# Mutating a helical minibinder against a Nostocales PEP-CTERM protein

The starting design was a 65-residue, three-helix minibinder set against a PEP-CTERM protein-sorting domain-containing protein from Nostocales.

Target: MDSEIESQPKNLKTIMLYRKVTWLIPVALTLFSFVTHVKQVNAQTKENIYKFSITYDALAIFGPVFNEEKNILDVAVIGQSIGDAPFGLTNFDSRTYGRFEERGTQIFSTFDADPSVFGIDGNIRGDRYFGGSNELFGRASDSAVIDLVQQTIVGGGIINITGGTGLFKNATGLITFTQSDRLSPTSTEGPLTSRGVAVLNFTIRTPQTVPEPTNTTTLTGLGLAGAGLLLQHRRRFKSY

Starting binder: MKKKSKIVLLMEMIAFASLTLEKAGGYGPLSDDLRLAITKEAIKSFKADPTNPEENAEAVARKFA

Co-folded model of the target and the binder:
């Protein structure tokens, strides 16, 4: 018959450590109350969030071969905005690695800025959004289906925001997108291209540059509290 | 050095065959049935000989002209 034997760690060091932590908590909480309040005030950061969409006329360029064994191509996409582009992001340049797999009358493709996704060596690539005083940088991870019958390419994915310039200094965030292209008529002397429309949905986070908040409340509180405590100690030695 | 993959060459072959037929027909859009037939023939021809996609595209286009 199983009797529940109390599985107790008979560890006097654990018990003594608990008692030492209990002793230290009141003193440490008093000191850390001042430091924690100052740190919370000084560490208070806000971020700006920018959400918008831009539609681009996009030209995709397929090749050259980067890794023949694994069917990896260099892939470039060049975009120019159709209509308004908030914050001057009128143009983009995208560079990825693309893997292609034929399945009947379709080709399934995946794209990533990071070559390790495909098990190959190479530089990490990226996206640049530009045209005015601001830039945004990202790394794309996306897929598409090429319909050989209709000669269309339809896909989408994400672009992880890795930084920027101007308003977007130290930016993070995400872009989601869709793209719908047709294969362009081509000669055999140039690269294969497709052209179409890309709709990008931006969510951009930047650290808010705020003047460091005045610690007047904290400094005044520390000054007044310190002076009060010192005066109380000198004049109110009733016990000890 | 602009090395093209077989996948790119296949896509170029299909695009070139389609363009050749559109030019012969006055640049009108091809029907869906004709596009499917061109695509199937181009895939078959490319698998048989991937080395000459432009010549193979012209041959595919002539078959459906």
């Amino acid at each position: 018959m199983d009797s529940e034997i109390e599985s107790q760690p008979k560890n006097l060091k654990t018990i003594m450590l608990y008692r030492k932590v209990t002793w230290l908590i009141p003193v440490a909480l008093t000191l850390f109350s001042f430091v924690t309040h100052v740190k919370q005030v000084n560490a208070q950061t806000k971020e700006n969030i920018y959400k918008f969409s831009i539609t681009y006329d996009a030209l995709a360029i397929f090749g050259p071969v980067f890794n023949e064994e694994k069917n990896i191509l260099d892939v470039a996409v060049i975009g120019q905005s159709i209509g308004d582009a908030p914050f001057g992001l009128t143009n983009f340049d995208s560079r990825t690695y693309g893997r292609f797999e034929e399945r009947g009358t379709q080709i399934f493709s995946t794209f990533d800025a990071d070559p390790s996704v495909f098990g190959i060596d190479g530089n990490i690539r990226g996206d640049r959004y530009f045209g005015g005083s601001n830039e945004l940088f990202g790394r794309a991870s996306d897929s598409a289906v090429i319909d050989l019958v209709q000669q269309t390419i339809v896909g989408g994915g994400i672009i992880n925001i890795t930084g920027g310039t101007g308003l977007f200094k130290n930016a993070t965030g995400l872009i989601t997108f869709t793209q719908s292209d047709r294969l362009s008529p081509t000669s055999t002397e140039g690269p294969l291209t497709s052209r179409g429309v890309a709709v990008l949905n931006f969510t951009i986070r930047t650290p808010q540059t705020v003047p460091e908040p005045t610690n007047t409340t904290t400094l005044t509180g520390l000054g007044l509290a310190g002076a009060g405590l010192l005066l109380q100690h000198r004049r109110r030695f009733k016990s000890y | 050095m602009k090395k093209k993959s077989k996948i790119v060459l296949l896509m170029e072959m299909i695009a070139f065959a389609s363009l050749t037929l559109e030019k012969a027909g006055g640049y009108g859009p091809l029907s869906d049935d004709l596009r499917l037939a061109i695509t199937k023939e181009a895939i078959k021809s490319f698998k048989a000989d991937p080395t000459n996609p432009e010549e193979n595209a012209e041959a595919v286009a002539r078959k459906f002209a």

The binder's N-terminal Lys3 paired backbones with target Val65 and formed a salt bridge with target Glu68. Helix 1 laid Ile7, Val8 and Met11 on a hydrophobic patch formed by the target's Phe100, Ile107, Ile146, Leu183 and Leu192. Helix 2 lay along target Thr105 and the Leu148–Gln150 loop, while helix 3 reached target Thr188.

All structures and binding verdicts here were computed, and none was checked by experiment. Each mutant was built on and compared with the best design so far, called the reference.

## 1. L19I + E54A

Binder Leu19 rested on target Pro185, and binder Glu54 hydrogen-bonded to target Thr188. The calculation disfavored the mutant. Ile19 kept the proline contact, while Ala54 only grazed Thr188. The lost hydrogen bond was the visible difference, but its cost could not be separated from that of placing a β-branched residue in helix 1.

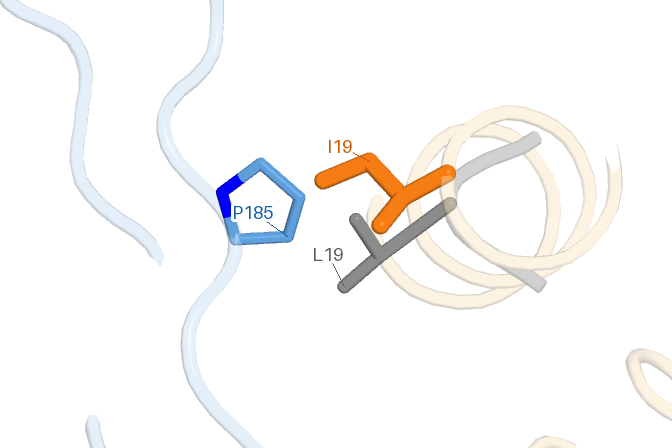
L19I beside target Pro185, with the old side chain gray, the new one orange and the target blue. Only one of the repeated predictions is pictured each time, with dashes for its possible hydrogen bonds; some don't hold up in repeat predictions, and the text doesn't count them.

## 2. S5V + A15R

Binder Ser5 brushed target Val65 and Leu73, and binder Ala15 brushed target Gln151. Predicted affinity was lower. Val5 packed more fully, and Arg15 hydrogen-bonded to target Ser184 and Thr186. However, the binder's Lys3 and Lys4 lost their hydrogen bonds to the target backbone, suggesting that the added bulk unseated the N-terminus.

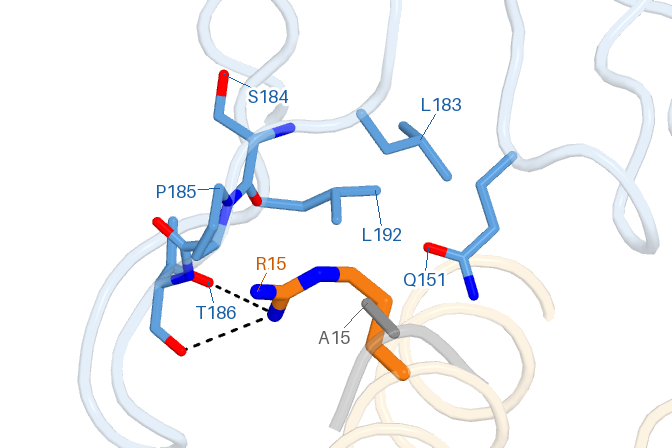
A15R with target Gln151, Leu183–Thr186 and Leu192.

## 3. L10H + R35F + L36V

Binder Leu10 lay at the edge of target Glu102 and Leu148. Binder Arg35 and Leu36 both leaned on target Val149, with Arg35 near the like-charged target Arg182. This was a far poorer predicted binder. It could not be placed reliably on the target, so no contacts were available to explain the loss.

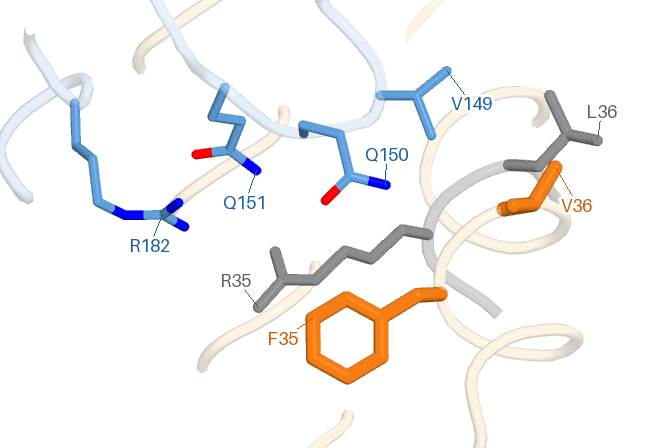
R35F and L36V, overlaid on the reference pose, near target Val149–Gln151 and Arg182.

## 4. S18T + L19E + R35H

In the binder, Ser18 hydrogen-bonded to target Gln151, Leu19 met target Pro185, and Arg35 covered target Val149. The mutant came out with lower predicted affinity. Thr18 and His35 made only glancing contact, Glu19 found no stable partner, and binder Asp32 lost its bond to target Gln150. The hold on the Val149–Gln151 stretch had apparently loosened.

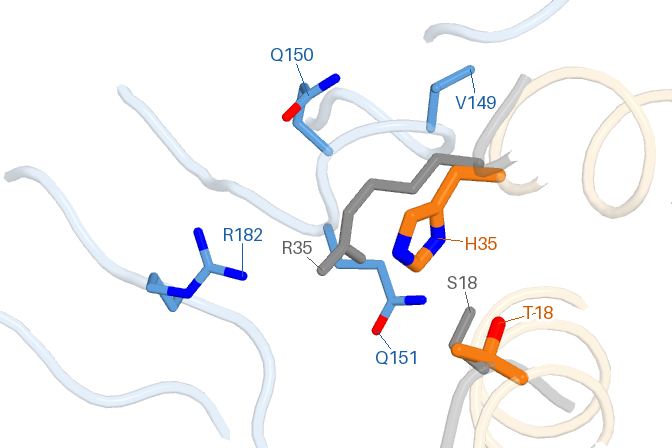
R35H and S18T near target Val149–Gln151 and Arg182.

## 5. M1I + R35L + L36M + T39W

Binder Met1 had no lasting contact, while Arg35 and Leu36 touched target Val149. Binder Thr39 nestled among target Thr105, Leu148 and Val149, hydrogen-bonding to the Leu148 backbone. The calculation strongly disfavored the combination, and no dependable binding mode emerged. Tryptophan may have been too large for the threonine's place, though four simultaneous mutations left the cause open.

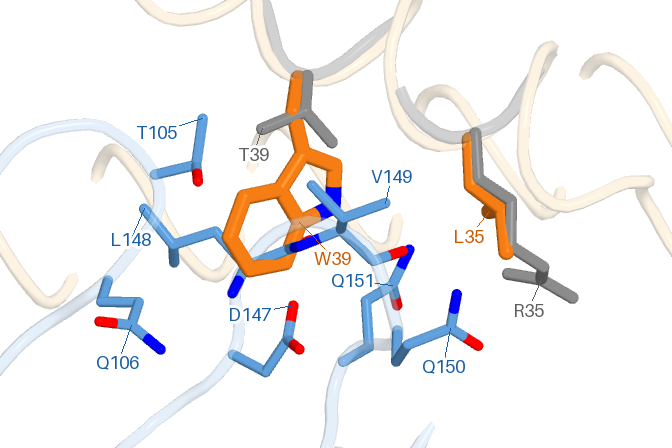
T39W and R35L, overlaid on the reference pose, with target Thr105, Gln106 and Asp147–Gln151.

## 6. D32E + T39V

Binder Asp32 and Thr39 hydrogen-bonded to target Gln150 and the target Leu148 backbone, respectively. The result was a poorer predicted binder. Valine, shaped like threonine but lacking its hydroxyl, kept the packing without the bond, and the longer Glu32 only skimmed Gln150. Binder Ile43 also left target Thr105, so helix 2 may have been less well seated.

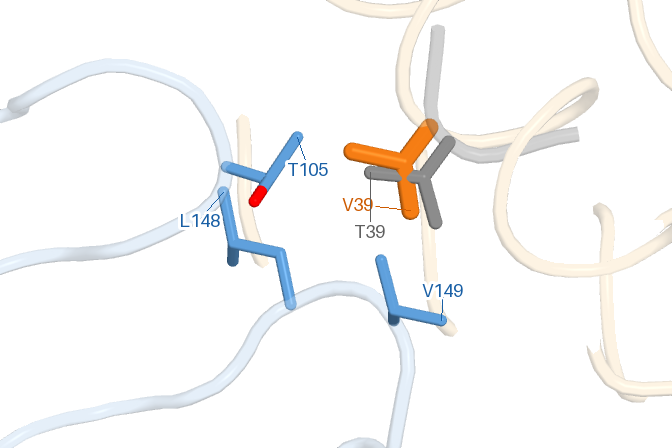
T39V among target Thr105, Leu148 and Val149.

## 7. L10M + R35L

Binder Leu10 scarcely reached target Glu102, and binder Arg35 sat on target Val149, close to target Arg182. Predicted affinity was much higher, and this mutant became the reference.

Met10 packed against Glu102, and binder Lys47 gained a salt bridge to it. Binder Phe16 met target Ser187, while Leu35 made little contact. A flexible side chain at position 10 plausibly suited the Glu102 edge. A like-charge pairing also disappeared, but neither mutation was tested alone.

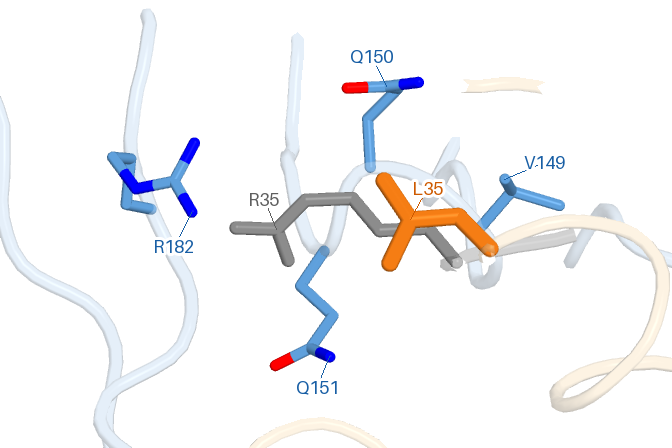
R35L near target Val149–Gln151 and Arg182.

## 8. K3R + S5L + T39V + K40H

Binder Lys3 held target Val65 and Glu68, and Thr39 packed on target Leu148 and Val149. Binder Ser5 and Lys40 lightly touched target Leu73 and Thr105, respectively. This set was heavily disfavored by the calculation.

Arg3 preserved the lysine's interactions, and Leu5 spread over target Val65 and Asn71–Leu73. Yet binder Leu36 and Ile43 lost their target contacts. As in mutant 6, Val39 coincided with Ile43 leaving target Thr105, hinting at a disturbed helix 2.

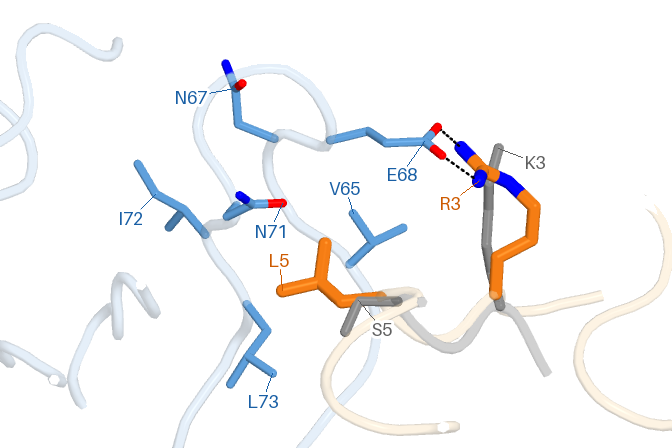
S5L and K3R with target Val65, Asn67, Glu68 and Asn71–Leu73.

## 9. K2E + M10K + F16I + L35R

Binder Lys2 had no regular partner, Met10 lay on target Glu102, Phe16 covered target Thr186–Thr188, and Leu35 grazed target Val149 and Gln150. Predicted affinity was essentially unchanged, and the reference stayed.

Lys10 took over the Glu102 salt bridge from binder Lys47. Glu2 reached target Pro64, while Ile16 gave up Thr188. Arg35 again approached target Arg182, so that repulsion was probably mild or offset.

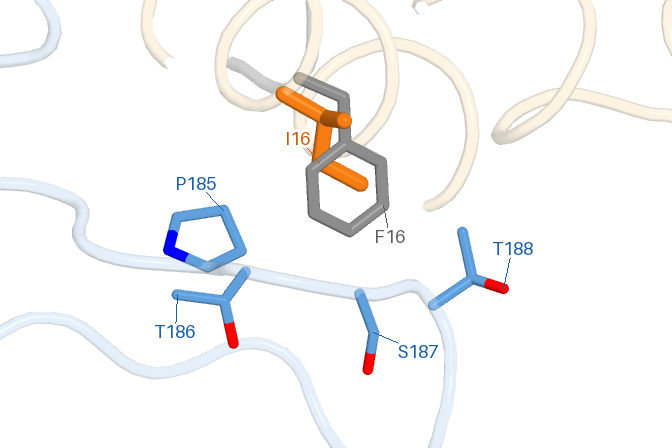
F16I against target Pro185–Thr188.

## 10. A15G + L19E

Binder Ala15 packed on target Pro185, while Leu19 no longer had a consistent contact. The calculation favored the pair, which was carried forward.

Glu19 hydrogen-bonded to target Thr186, including its backbone, and binder Glu12 packed there too. Glu19 had found no partner in mutant 4, which retained Ala15. Glycine may have made room for the target loop, although the designs also differed elsewhere.

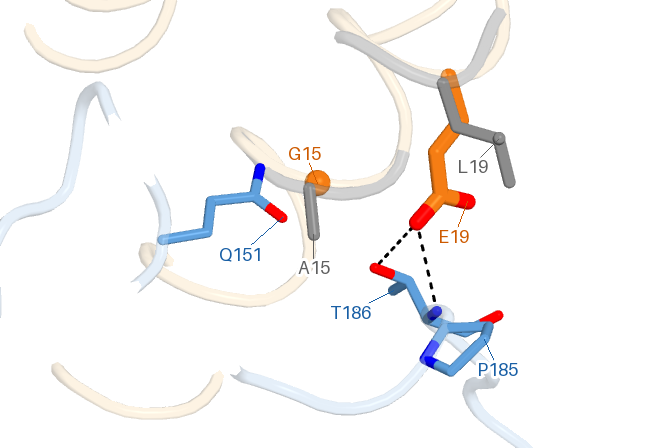
L19E and A15G near target Gln151, Pro185 and Thr186.

## 11. S5A + L36F + T39W + I43S

Binder Ser5 skirted target Leu73. On helix 2, Leu36 touched target Val149, Thr39 touched target Leu148 and Val149, and Ile43 touched target Thr105. Predicted affinity fell.

Ala5 packed on Leu73 and both aromatics reached Thr105, but Ser43 lost contact. Binder Ser18 also lost its bond to target Gln151, and Glu19 its bond to the target Thr186 backbone. The large rings may have shifted the binder at the expense of these polar contacts.

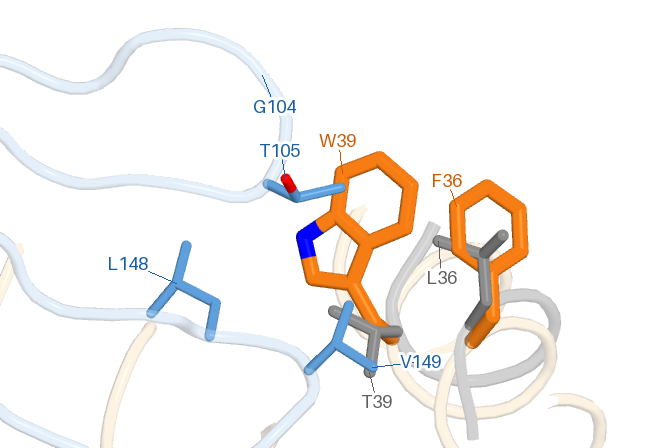
T39W and L36F with target Gly104, Thr105, Leu148 and Val149.

## 12. K2E + S18Q + D32Q + L35K

Binder Lys2 now rested on target Pro64, and Ser18 hydrogen-bonded to target Gln151. Binder Asp32 and Leu35 made only faint contact around target Gln150. This mutant was a better predicted binder and replaced the reference.

Gln18 hydrogen-bonded to the backbones of target Leu148 and Val149, while the other three positions kept similar contacts. Glutamine's longer reach was the likeliest source of the gain, though it was not isolated.

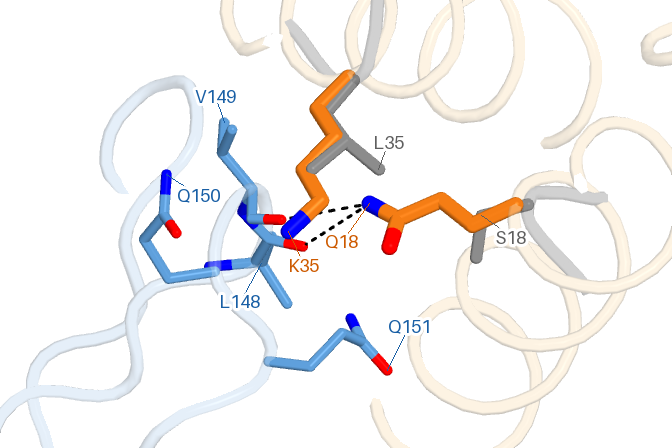
S18Q and L35K along target Leu148–Gln151.

## 13. M11F + F16Y + Q32M + I43V

Binder Met11 lay among target Ile107, Ile146, Leu183 and Leu192, and Phe16 covered target Thr186–Thr188. Binder Gln32 brushed target Gln150, and Ile43 met target Thr105. Predicted affinity dropped sharply.

Phe11 traded Leu183 for target Leu148, and the shorter Val43 lost Thr105. Tyr16 exchanged its packing for a backbone hydrogen bond to Thr186, while Met32 packed on Gln150. A rigid ring may have fitted the hydrophobic patch less well than flexible methionine.

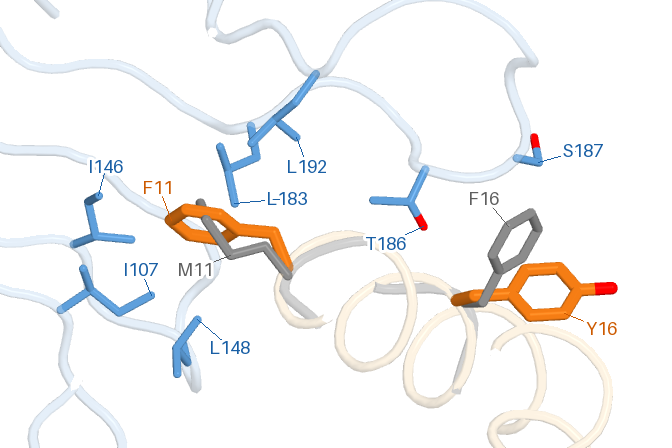
M11F and F16Y with target Ile107, Ile146, Leu148, Leu183, Thr186, Ser187 and Leu192.

## 14. F16Y + L36I

Binder Phe16 lay across target Thr186–Thr188, and Leu36 against target Val149. The calculation was indifferent to the pair, so the reference stood. Ile36 kept Val149, while Tyr16 packed on Thr186 and bonded to it through its own backbone. This suggested that the other mutations accounted for most of mutant 13's decline.

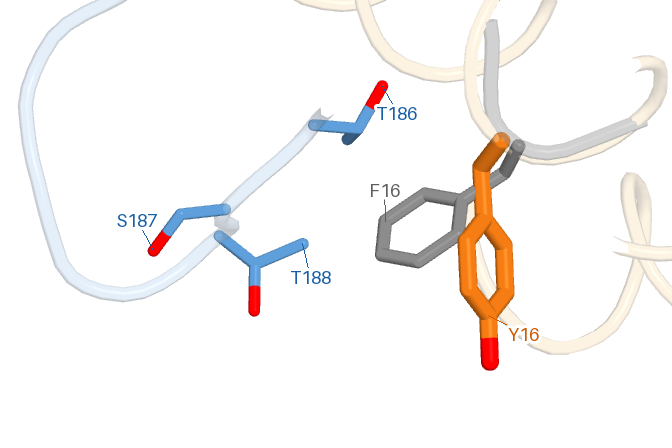
F16Y beside target Thr186–Thr188.

## 15. Y27G + P53I + E54K

Binder Tyr27 and Pro53 had no persistent target contact, and Glu54 packed on target Thr188. Predicted affinity rose, and all three mutations were kept. None of the new residues engaged the target steadily, and the only added contact was binder Glu19 packing on target Thr186. The contacts did not explain the gain, which may have come from the binder's own fold.

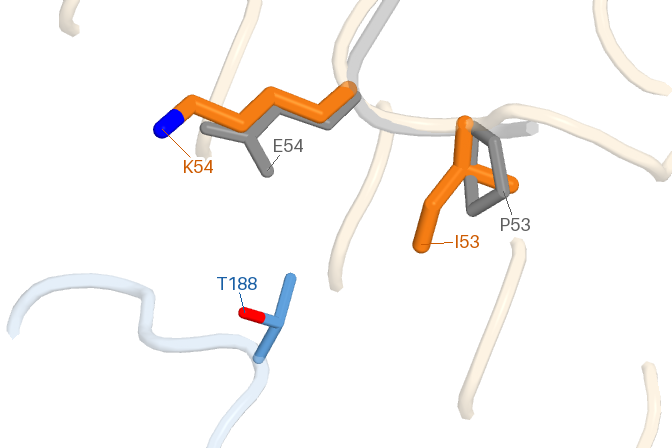
E54K and P53I, with target Thr188.

## What the target wants from a binder

Mutant 15 was the best design overall and a far better predicted binder than the start, with a confidently modelled interface. It carried K2E + L10M + A15G + S18Q + L19E + Y27G + D32Q + R35K + P53I + E54K.

Final binder: MEKKSKIVLMMEMIGFAQETLEKAGGGGPLSQDLKLAITKEAIKSFKADPTNIKENAEAVARKFA

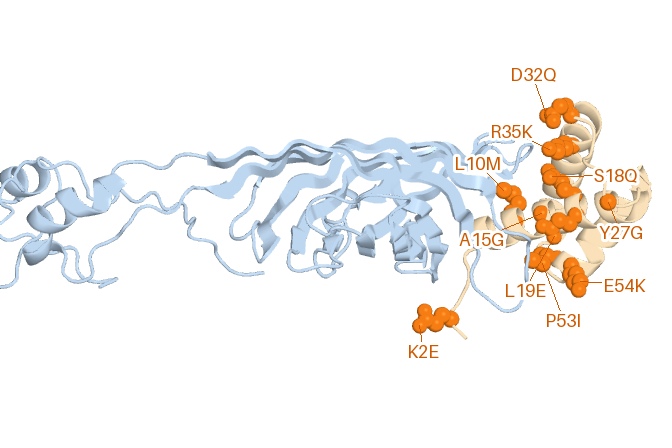
The final complex, with the target pale blue, the binder pale orange and side chains that differ from the start as orange spheres.

The predictions favored a hydrophobic center, with binder Ile7, Val8 and the flexible Met11 covering the target patch around Ile107 and Leu192. Polar anchors surrounded it: binder Lys3 on target Val65 and Glu68, Gln18 on the target Leu148–Val149 backbone, and Glu19 on target Thr186, with a tiny residue at binder position 15. Target Glu102 suited a long side chain at binder position 10 and a nearby lysine.

On helix 2, the predictions favored leucine or isoleucine at 36, threonine at 39 and isoleucine at 43, against target Val149, Leu148 and Thr105. Binder positions 16 and 35 appeared more tolerant.

Disfavored mutants carried hydrophobic replacements for binder Ser5, arginine at 15, aromatics at 11, 35, 36 or 39, valine at 39, or shorter residues at 43. These always came with other mutations, so they are cautions rather than rules. Extra packing was often a poor trade in the calculation when existing anchors were lost.